How can an antibody cover a site where greasy side chains lie among charges of both signs? The target, a DUF4864 domain-containing protein from Alphaproteobacteria, poses this problem across a surface of helices and strands.

Target sequence: MRSIILSLTLMLGLAAPLRADEDAQAVITAQIEAFLAQDVTRAYDYASPFIQQKFGSPEQFGAMVREGYPMVWRPSDVTFLEMREIAGRLWQGVRVVDTAGAGWIVDYEMIETPEGWRINGVTVRPAPDASV

Starting antibody Fv: VH: EVQLVQSGAEVKKPGSSVKVSCKASGYTFRRYIISWVRQAPGQGLEWMGEIIVRTGRTYYAQKFQGRVTITADESTSTAYMELSSLRSEDTAVYYCARSEPAGFEHLEYWGQGTLVTVSS VL: NFMLTQPHSVSESPGKTVTISCTRSSGSITRNLVQWYQQRPGSAPTTVIYRDTERPSGVPDRFSGSIDSSSNSASLTISGLKTEDEADYYCQSLDASAYELVFGGGTKLTVL

Folding the sequences together gives this model.
């Protein structure tokens, strides 16, 4: 009895943190790959229901990202930073470089839906110590 | 610097319409959302609606659906809010505010406000 | 659809700490991010907290935001109160299903 309970607790504790990190990061990676392939329909599918409603179509979503968020549209040097749970919300920081060579921190708000993790928004800021 | 400069105060009669302007400067106008928020004297803030400037898509609060029209003119970097069938309870300060399109509806920059007085 | 309920007024002496609550009437407070705005008389609102807990550049660190899921509320805490903090404070969140921004009723802070 106690050995079974301890084993289950260890598996749950081990699986939950690692699984949340991997699942959220996998969704962000998949969207980045979709943008790099110029597959805005696939990139849109990783957006939350709210983001999808807001932009109305994959084409409008893709055009908005391309025009307004070049560091999300075609990032390079993608590095996952610390994932943070803040006030019950999951945030994944990502360091990227844009096509002009500028460094950025993109904070992805991740939400869980019946279909899996989805991207509910981003906050973008210049990466610290990126300029000289 | 980001600035939102609104048109001046107006006095209107019941049943008429008002159109308030919000001229943006210091940023790429079409990249952002413009929201409209009003505040009746001594009252709280009340969201009226928004426009996604690049696409012209609009969203309106249920309370104002059918009476409010929000538009944007990219050539002048100016957003407009028109409220029709005015009543005395529409007396308020009307604000425009900017938010990020790929975000969570944080109204980061605000215009100075426009007082609209509706009196008989 | 939900409402955000704030106390009508709070007061406290300079140097002390106040907490302004923002209680969500239905659905979890954690479902949508909470912003806090400060409005001085005759002025437009300005952000003091966004994304539940984040301060914009230029906002003093004596302003802090928090979320309490057990009471279904957000809170703005202002420590080391200064007379310049006297203002109206509004919480705001998104009603994603209705596509509307929801503001709390506002709280008048008096520093005396």
């Amino acid at each position: 009895m106690r050995s079974i309970i301890l084993s289950l607790t260890l598996m749950l504790g081990l699986a939950a943190p690692l699984r949340a990190d991997e699942d959220a990061q996998a969704v962000i990676t998949a969207q980045i790959e979709a943008f790099l392939a110029q597959d805005v329909t696939r990139a849109y599918d990783y957006a939350s229901p709210f983001i999808q409603q807001k932009f109305g179509s994959p084409e409008q979503f893709g055009a908005m990202v391309r025009e307004g968020y070049p560091m999300v549209w075609r990032p390079s040097d993608v590095t996952f930073l610390e994932m943070r749970e803040i006030a019950g919300r999951l945030w994944q920081g990502v360091r990227v470089v844009d096509t002009a060579g500028a460094g950025w921190i993109v904070d992805y708000e991740m939400i869980e839906t019946p279909e899996g993790w989805r991207i509910n928004g981003v906050t973008v800021r210049p990466a610290p110590d990126a300029s000289v | 610097e980001v600035q939102l400069v609104q048109s001046g105060a107006e006095v209107k009669k019941p049943g008429s319409s008002v159109k308030v302007s919000c001229k943006a400067s210091g940023y790429t106008f079409r990249r952002y959302i413009i929201s409209w928020v009003r505040q009746a004297p001594g009252q709280g803030l009340e969201w009226m609606g928004e426009i996604i400037v690049r696409t012209g898509r609009t969203y309106y609060a249920q309370k104002f659906q059918g009476r409010v029209t929000i538009t944007a003119d990219e050539s002048t970097s100016t957003a407009y809010m028109e409220l029709s069938s005015l009543r005395s309870e529409d007396t308020a300060v009307y604000y425009c505010a900017r938010s990020e399109p790929a975000g969570f509806e944080h109204l980061e920059y605000w215009g100075q406000g426009t007082l609209v007085t509706v009196s008989s | 659809n939900f409402m955000l309920t704030q106390p009508h007024s709070v007061s406290e002496s300079p140097g002390k700490t106040v907490t302004i609550s923002c209680t969500r009437s239905s659905g979890s407070i954690t479902r949508n991010l909470v912003q806090w705005y400060q409005q001085r008389p005759g002025s437009a609102p300005t952000t003091v907290i966004y994304r539940d807990t984040e301060r914009p550049s230029g906002v003093p660190d004596r302003f802090s935001g928090s979320i309490d899921s057990s009471s279904n509320s957000a809170s703005l805490t202002i420590s080391g109160l200064k007379t310049e903090d006297e203002a109206d404070y509004y919480c705001q969140s998104l009603d994603a299903s209705a596509y509307e921004l929801v503001f709390g009723g506002g709280t008048k802070l008096t520093v005396l």

Antibody residues are marked heavy or light, and unmarked residues belong to the target. Numbering is sequential along each chain. All structures and changes in binding here come from computation, not measurement. Each mutant is made from the incumbent, the best design so far, and compared with it.

Problem: Light Asp52, in CDR-L2, grazes the target's Ala87. Does replacing it with Leu give tighter binding than the starting design?

Solution: No, predicted binding is about as tight. The leucine only brushes Ile86 and Ala87, probably burying too little surface to matter. The start remains the incumbent.

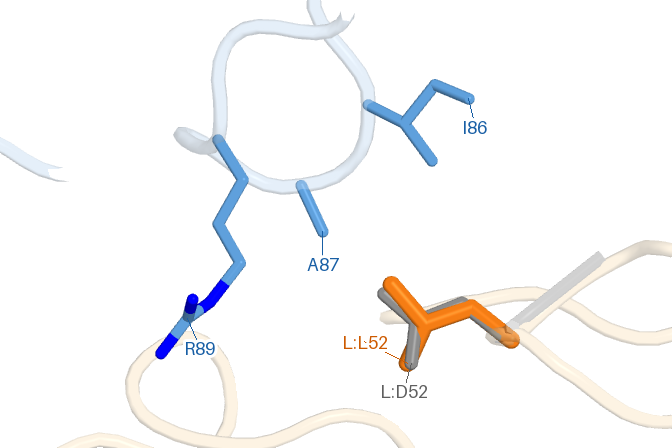
Light Asp52 to Leu near Ile86, Ala87 and Arg89, with the old side chain gray, the new one orange and target residues blue. Only one of the repeated predictions is pictured each time, with dashes for its possible hydrogen bonds; some don't hold up in repeat predictions, and the text doesn't count them.

Problem: The backbone of light Thr30, in CDR-L1, hydrogen-bonds to Arg89. Is it fair to say that light Thr30 to Gly outperforms the incumbent?

Solution: No, the two are computed to be on par, and threonine stays. Glycine makes the same bond, which needs no side chain.

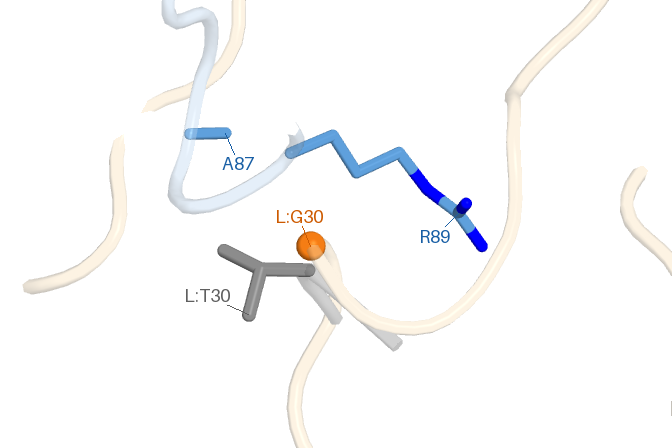
Light Thr30 to Gly beside Ala87 and Arg89.

Problem: Heavy Arg57, in CDR-H2, hydrogen-bonds to the backbone of Gln53 and Lys54 and rests against Phe55. Does Asn here make a better or a worse binder?

Solution: Neither; the mutant is predicted to be comparable and is set aside. The shorter asparagine scarcely reaches Lys54, Phe55 and Gly56, suggesting that the arginine's bonds bring little net benefit.

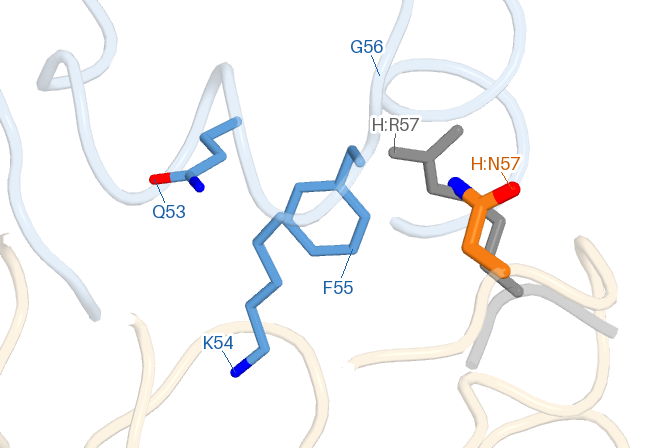
Heavy Arg57 to Asn with Gln53, Lys54, Phe55 and Gly56.

Problem: Light Arg31, in CDR-L1, hydrogen-bonds through its backbone to Arg89. Is light Arg31 to Tyr predicted to strengthen or weaken binding?

Solution: It is predicted to weaken it, so arginine stays. Tyrosine loses the bond and only skims Arg89. The ring may sit awkwardly in this loop, though the contacts do not establish that.

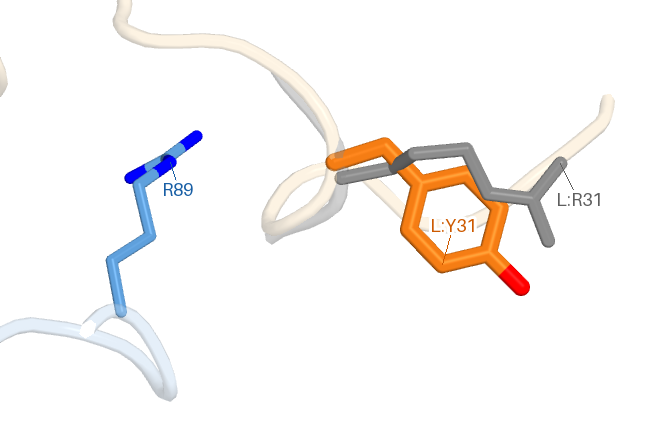
Light Arg31 to Tyr next to Arg89.

Problem: Heavy Ala102, in CDR-H3, lies against Tyr69, and its backbone hydrogen-bonds to Tyr69 and to the backbone of Val122. What is the likely effect of heavy Ala102 to Phe?

Solution: A predicted gain in binding, making this mutant the incumbent. Phenylalanine keeps the Val122 bond and nestles among Ile51, Phe55, Phe61, Met64, Val65, Tyr69 and Val122. Filling this hydrophobic pocket apparently outweighs losing the Tyr69 bond and a salt bridge from heavy Glu105 to Lys54.

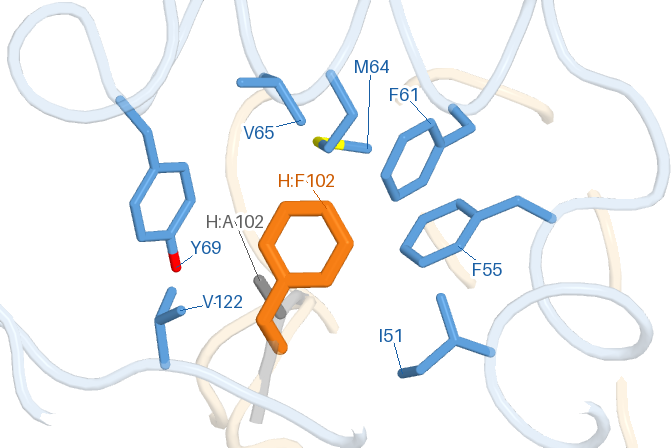
Heavy Ala102 to Phe among Ile51, Phe55, Phe61, Met64, Val65, Tyr69 and Val122.

Problem: Next door, heavy Pro101 contacts Phe55, Met64 and Tyr69, and its backbone hydrogen-bonds to Lys54. Does heavy Pro101 to Arg make a weaker binder?

Solution: Yes, far weaker by prediction, and proline is retained. The mutant cannot be placed reliably on the target, so its contacts are unknown. A long, charged side chain plausibly suits this nonpolar patch poorly, and proline may also brace the loop.

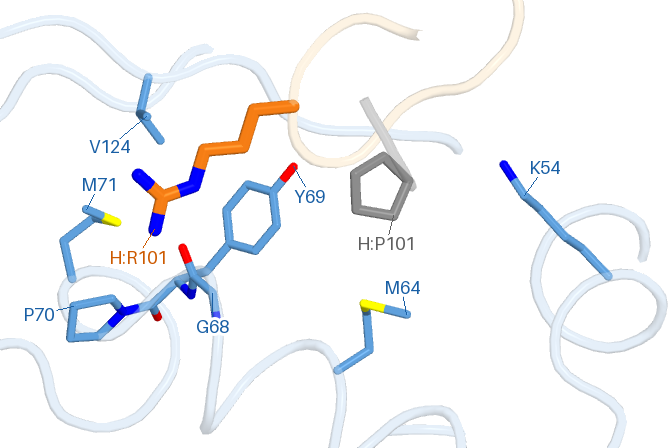
Heavy Pro101 to Arg, laid onto the earlier design's pose, near Lys54, Met64, Gly68 and Tyr69.

Problem: In the present incumbent, light Asp52 just reaches Ile86. On this background, does light Asp52 to Leu tighten binding?

Solution: No, modelled binding is about the same, and the incumbent stands. Leucine now settles against Ala87, but such a small hydrophobic contact seems to be worth little.

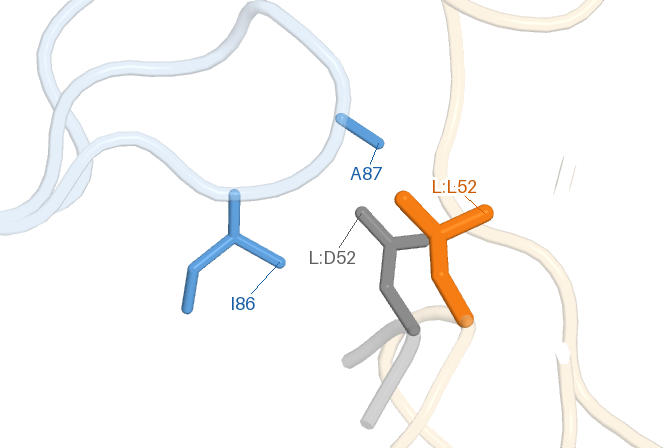
Light Asp52 to Leu beside Ile86 and Ala87.

Problem: Light Asn32, in CDR-L1, makes glancing contact with Arg89. Does light Asn32 to Trp outperform the incumbent?

Solution: No, predicted performance is on par, so asparagine stays. Tryptophan leans on Phe50, while heavy Phe104 leaves Phe50 and Lys54 for Trp91, Glu109 and Gly121. The rearrangement may simply trade one set of contacts for another.

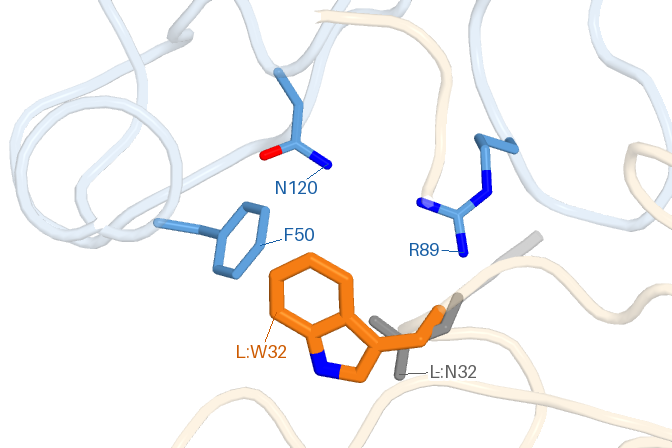
Light Asn32 to Trp with Phe50, Arg89 and Asn120.

Problem: Light Ala96, in CDR-L3, sits against Phe50. Does light Ala96 to Thr make the binder better or worse?

Solution: Neither; it remains comparable in the prediction and is not carried forward. Threonine meets the same ring, suggesting that either small side chain serves.

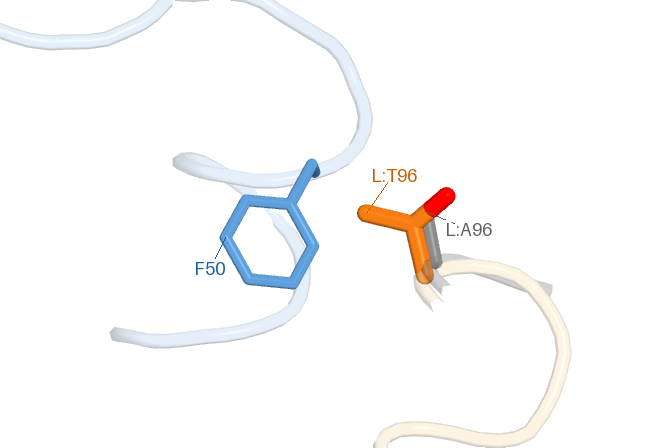
Light Ala96 to Thr beside Phe50.

Problem: Light Arg31 still makes its backbone hydrogen bond to Arg89. With heavy Phe102 in place, does light Arg31 to Tyr strengthen or weaken binding?

Solution: It is predicted to weaken binding greatly, and the incumbent holds. Again the bond gives way to a faint contact. Heavy Pro101 also loses its bond to Lys54, which now pairs with heavy Glu50 and light Tyr99, so the disturbance may spread across the interface.

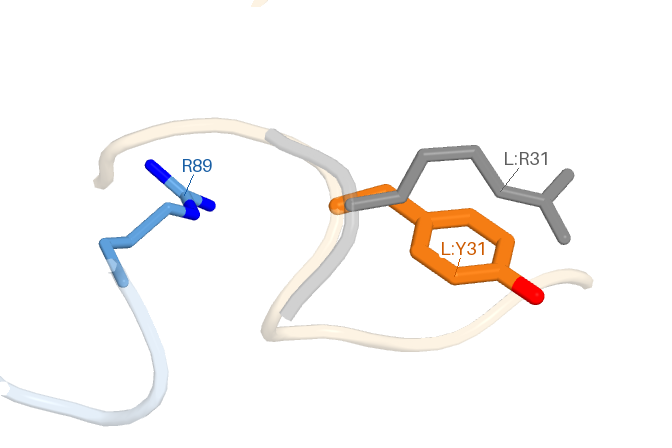
Light Arg31 to Tyr, shown with Arg89.

Problem: Heavy Phe102 occupies the hydrophobic pocket and pairs backbone to backbone with Val122. What is the likely effect of heavy Phe102 to Ser?

Solution: A large loss in predicted binding, so phenylalanine stays. Serine keeps the backbone pairing and adds a hydrogen bond to Val122, but of the pocket's lining it touches only Tyr69 and Val122. The extra bond apparently cannot make up for a buried ring.

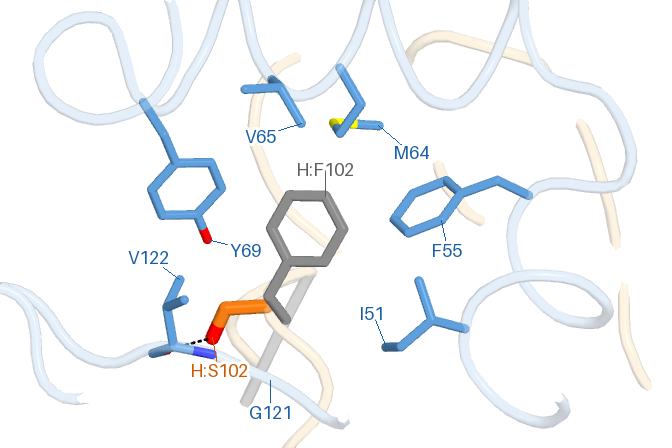
Heavy Phe102 to Ser amid Ile51, Phe55, Met64, Val65, Tyr69 and Val122.

Problem: Heavy Arg31, in CDR-H1, lies along Glu67 and hydrogen-bonds to its backbone. Might heavy Arg31 to Tyr make a weaker binder?

Solution: Not weaker, just equivalent by prediction, leaving the incumbent in place. Tyrosine reproduces both interactions and also meets Gly68, so the positive charge seems dispensable.

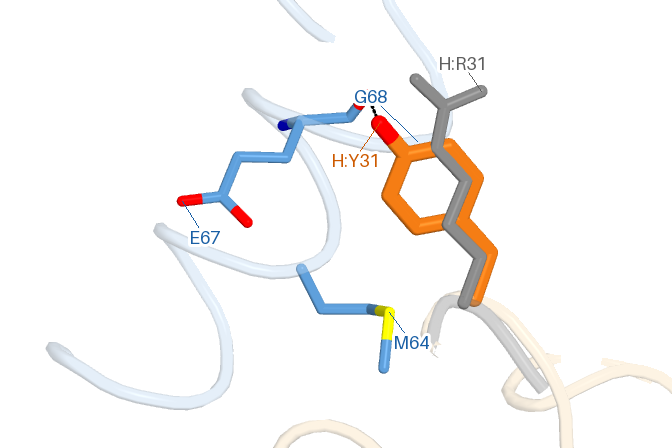
Heavy Arg31 to Tyr near Met64, Glu67 and Gly68.

Problem: Light Glu54, in CDR-L2, forms a salt bridge with Arg84. Does the light Glu54 to Lys mutant bind more tightly than the incumbent?

Solution: No, it is expected to bind about as tightly, and glutamate stays. The bridge gives way to neighboring positive charges, which water perhaps screens well enough to make the reversal harmless.

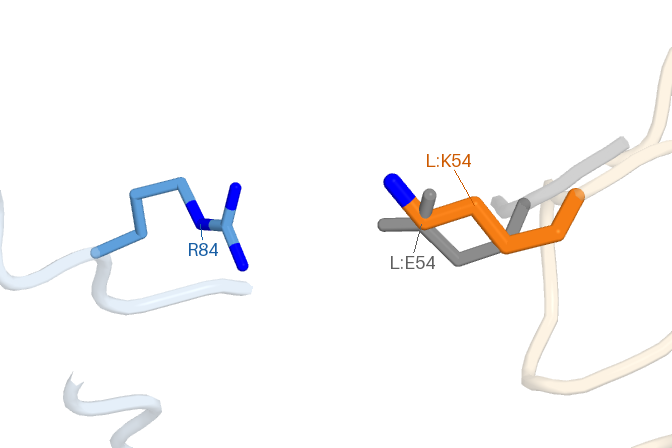
Light Glu54 to Lys next to Arg84.

Problem: Light Leu33, in CDR-L1, presses against Arg89 and Trp91. Is it fair to say that light Leu33 to Ala outperforms the incumbent?

Solution: Yes, it does in the prediction, and it becomes the incumbent. Alanine hardly reaches Arg89, but heavy Phe104 moves from Phe50 and Lys54 onto Trp91, and heavy Glu105 regains its salt bridge with Lys54. Trimming the leucine may relieve crowding, although similar shifts occur in neutral mutants. Light Arg31 also loses its bond to Arg89, so that bond alone is unlikely to explain the cost of tyrosine there.

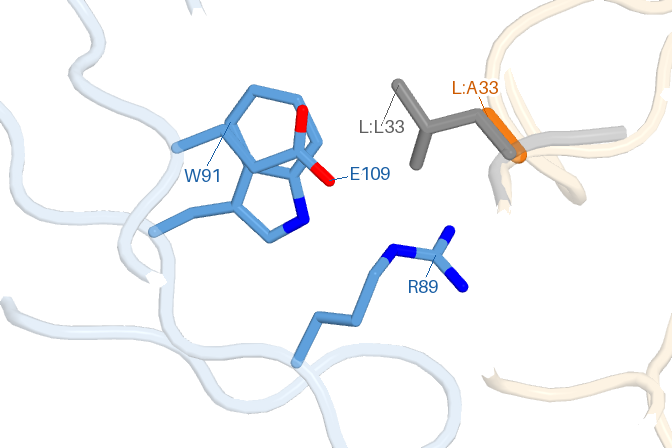
Light Leu33 to Ala with Arg89, Trp91 and Glu109.

Problem: Heavy Arg54, in CDR-H2, lies across Ala63, Met64 and Glu67, forming a salt bridge with Glu67 while close to Arg66. Does heavy Arg54 to Leu make a better or a worse binder?

Solution: A better one by prediction, and the replacement is carried forward. Leucine covers the same helical residues without a charge. Removing the repulsion from Arg66 and the cost of desolvating arginine probably more than repays the lost bridge.

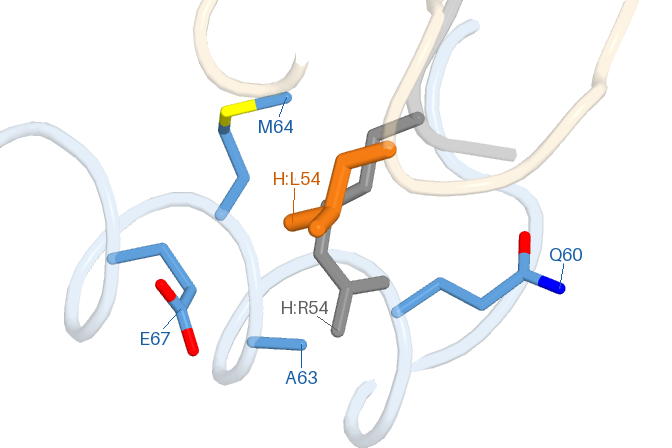
Heavy Arg54 to Leu beside Gln60, Ala63, Met64 and Glu67.

Problem: Light Thr53, in CDR-L2, only brushes Ile86. Is light Thr53 to Asn predicted to strengthen or weaken binding?

Solution: Neither; predicted binding stays about the same, and threonine remains. Asparagine is equally peripheral. Heavy Phe104 loses contact with Glu109, Gly121 and Val122, and why this costs so little is unclear.

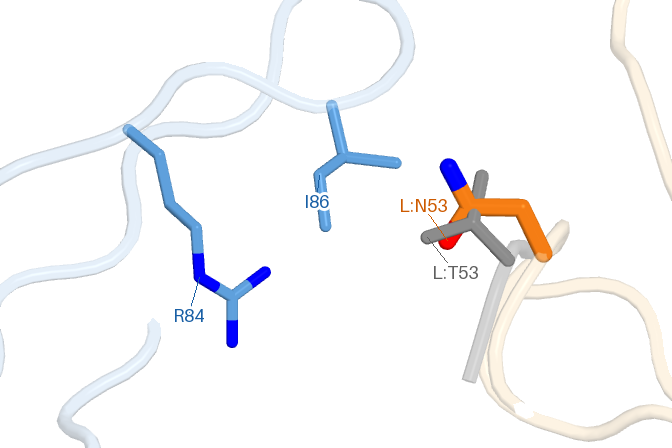
Light Thr53 to Asn near Arg84 and Ile86.

Problem: Light Glu54 still forms its salt bridge with Arg84. What is the likely effect of light Glu54 to Arg?

Solution: No real change is predicted, and the incumbent stands. Arginine finds no lasting partner on the target, again suggesting that this bridge contributes little.

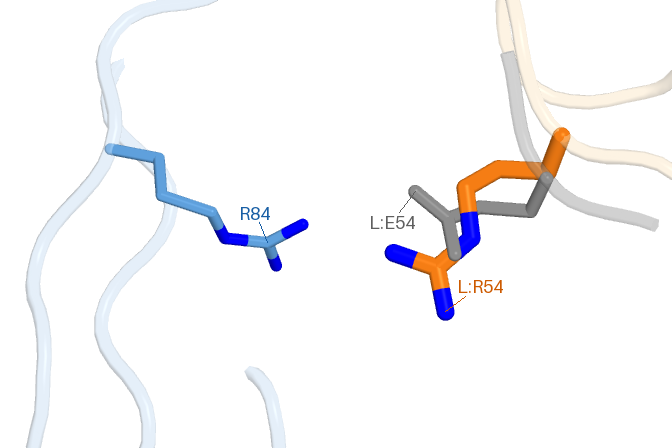
Light Glu54 to Arg, shown with Arg84.

The best design in the series combines heavy Ala102 to Phe, light Leu33 to Ala and heavy Arg54 to Leu. It is predicted to bind far better than the start, with a confidently modelled interface.

Final sequence: VH: EVQLVQSGAEVKKPGSSVKVSCKASGYTFRRYIISWVRQAPGQGLEWMGEIIVLTGRTYYAQKFQGRVTITADESTSTAYMELSSLRSEDTAVYYCARSEPFGFEHLEYWGQGTLVTVSS VL: NFMLTQPHSVSESPGKTVTISCTRSSGSITRNAVQWYQQRPGSAPTTVIYRDTERPSGVPDRFSGSIDSSSNSASLTISGLKTEDEADYYCQSLDASAYELVFGGGTKLTVL

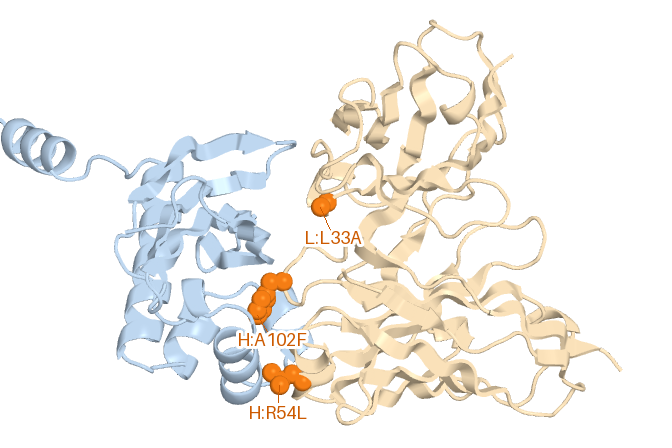
The whole final complex, with the target pale blue, the binder pale orange and side chains that differ from the start as orange spheres.

The predictions favor an interface built around CDR-H3. Heavy position 102 wants a large hydrophobic side chain, here phenylalanine, in the pocket lined by Ile51, Phe55, Phe61, Met64, Val65 and Tyr69, with heavy Pro101 beside it. They also favor a nonpolar residue at heavy 54, against the helix bearing Arg66, and a small one at light 33, which may leave room for heavy Phe104 on Trp91. Arginine is preferred to tyrosine at light 31.

The replacements tried at heavy 31 and 57 and at light 30, 32, 52, 53, 54 and 96 make little predicted difference, even when they remove hydrogen bonds or reverse a charge. The choices to avoid, on these predictions, are a small or polar residue at heavy 102, arginine at heavy 101 or 54, and tyrosine at light 31.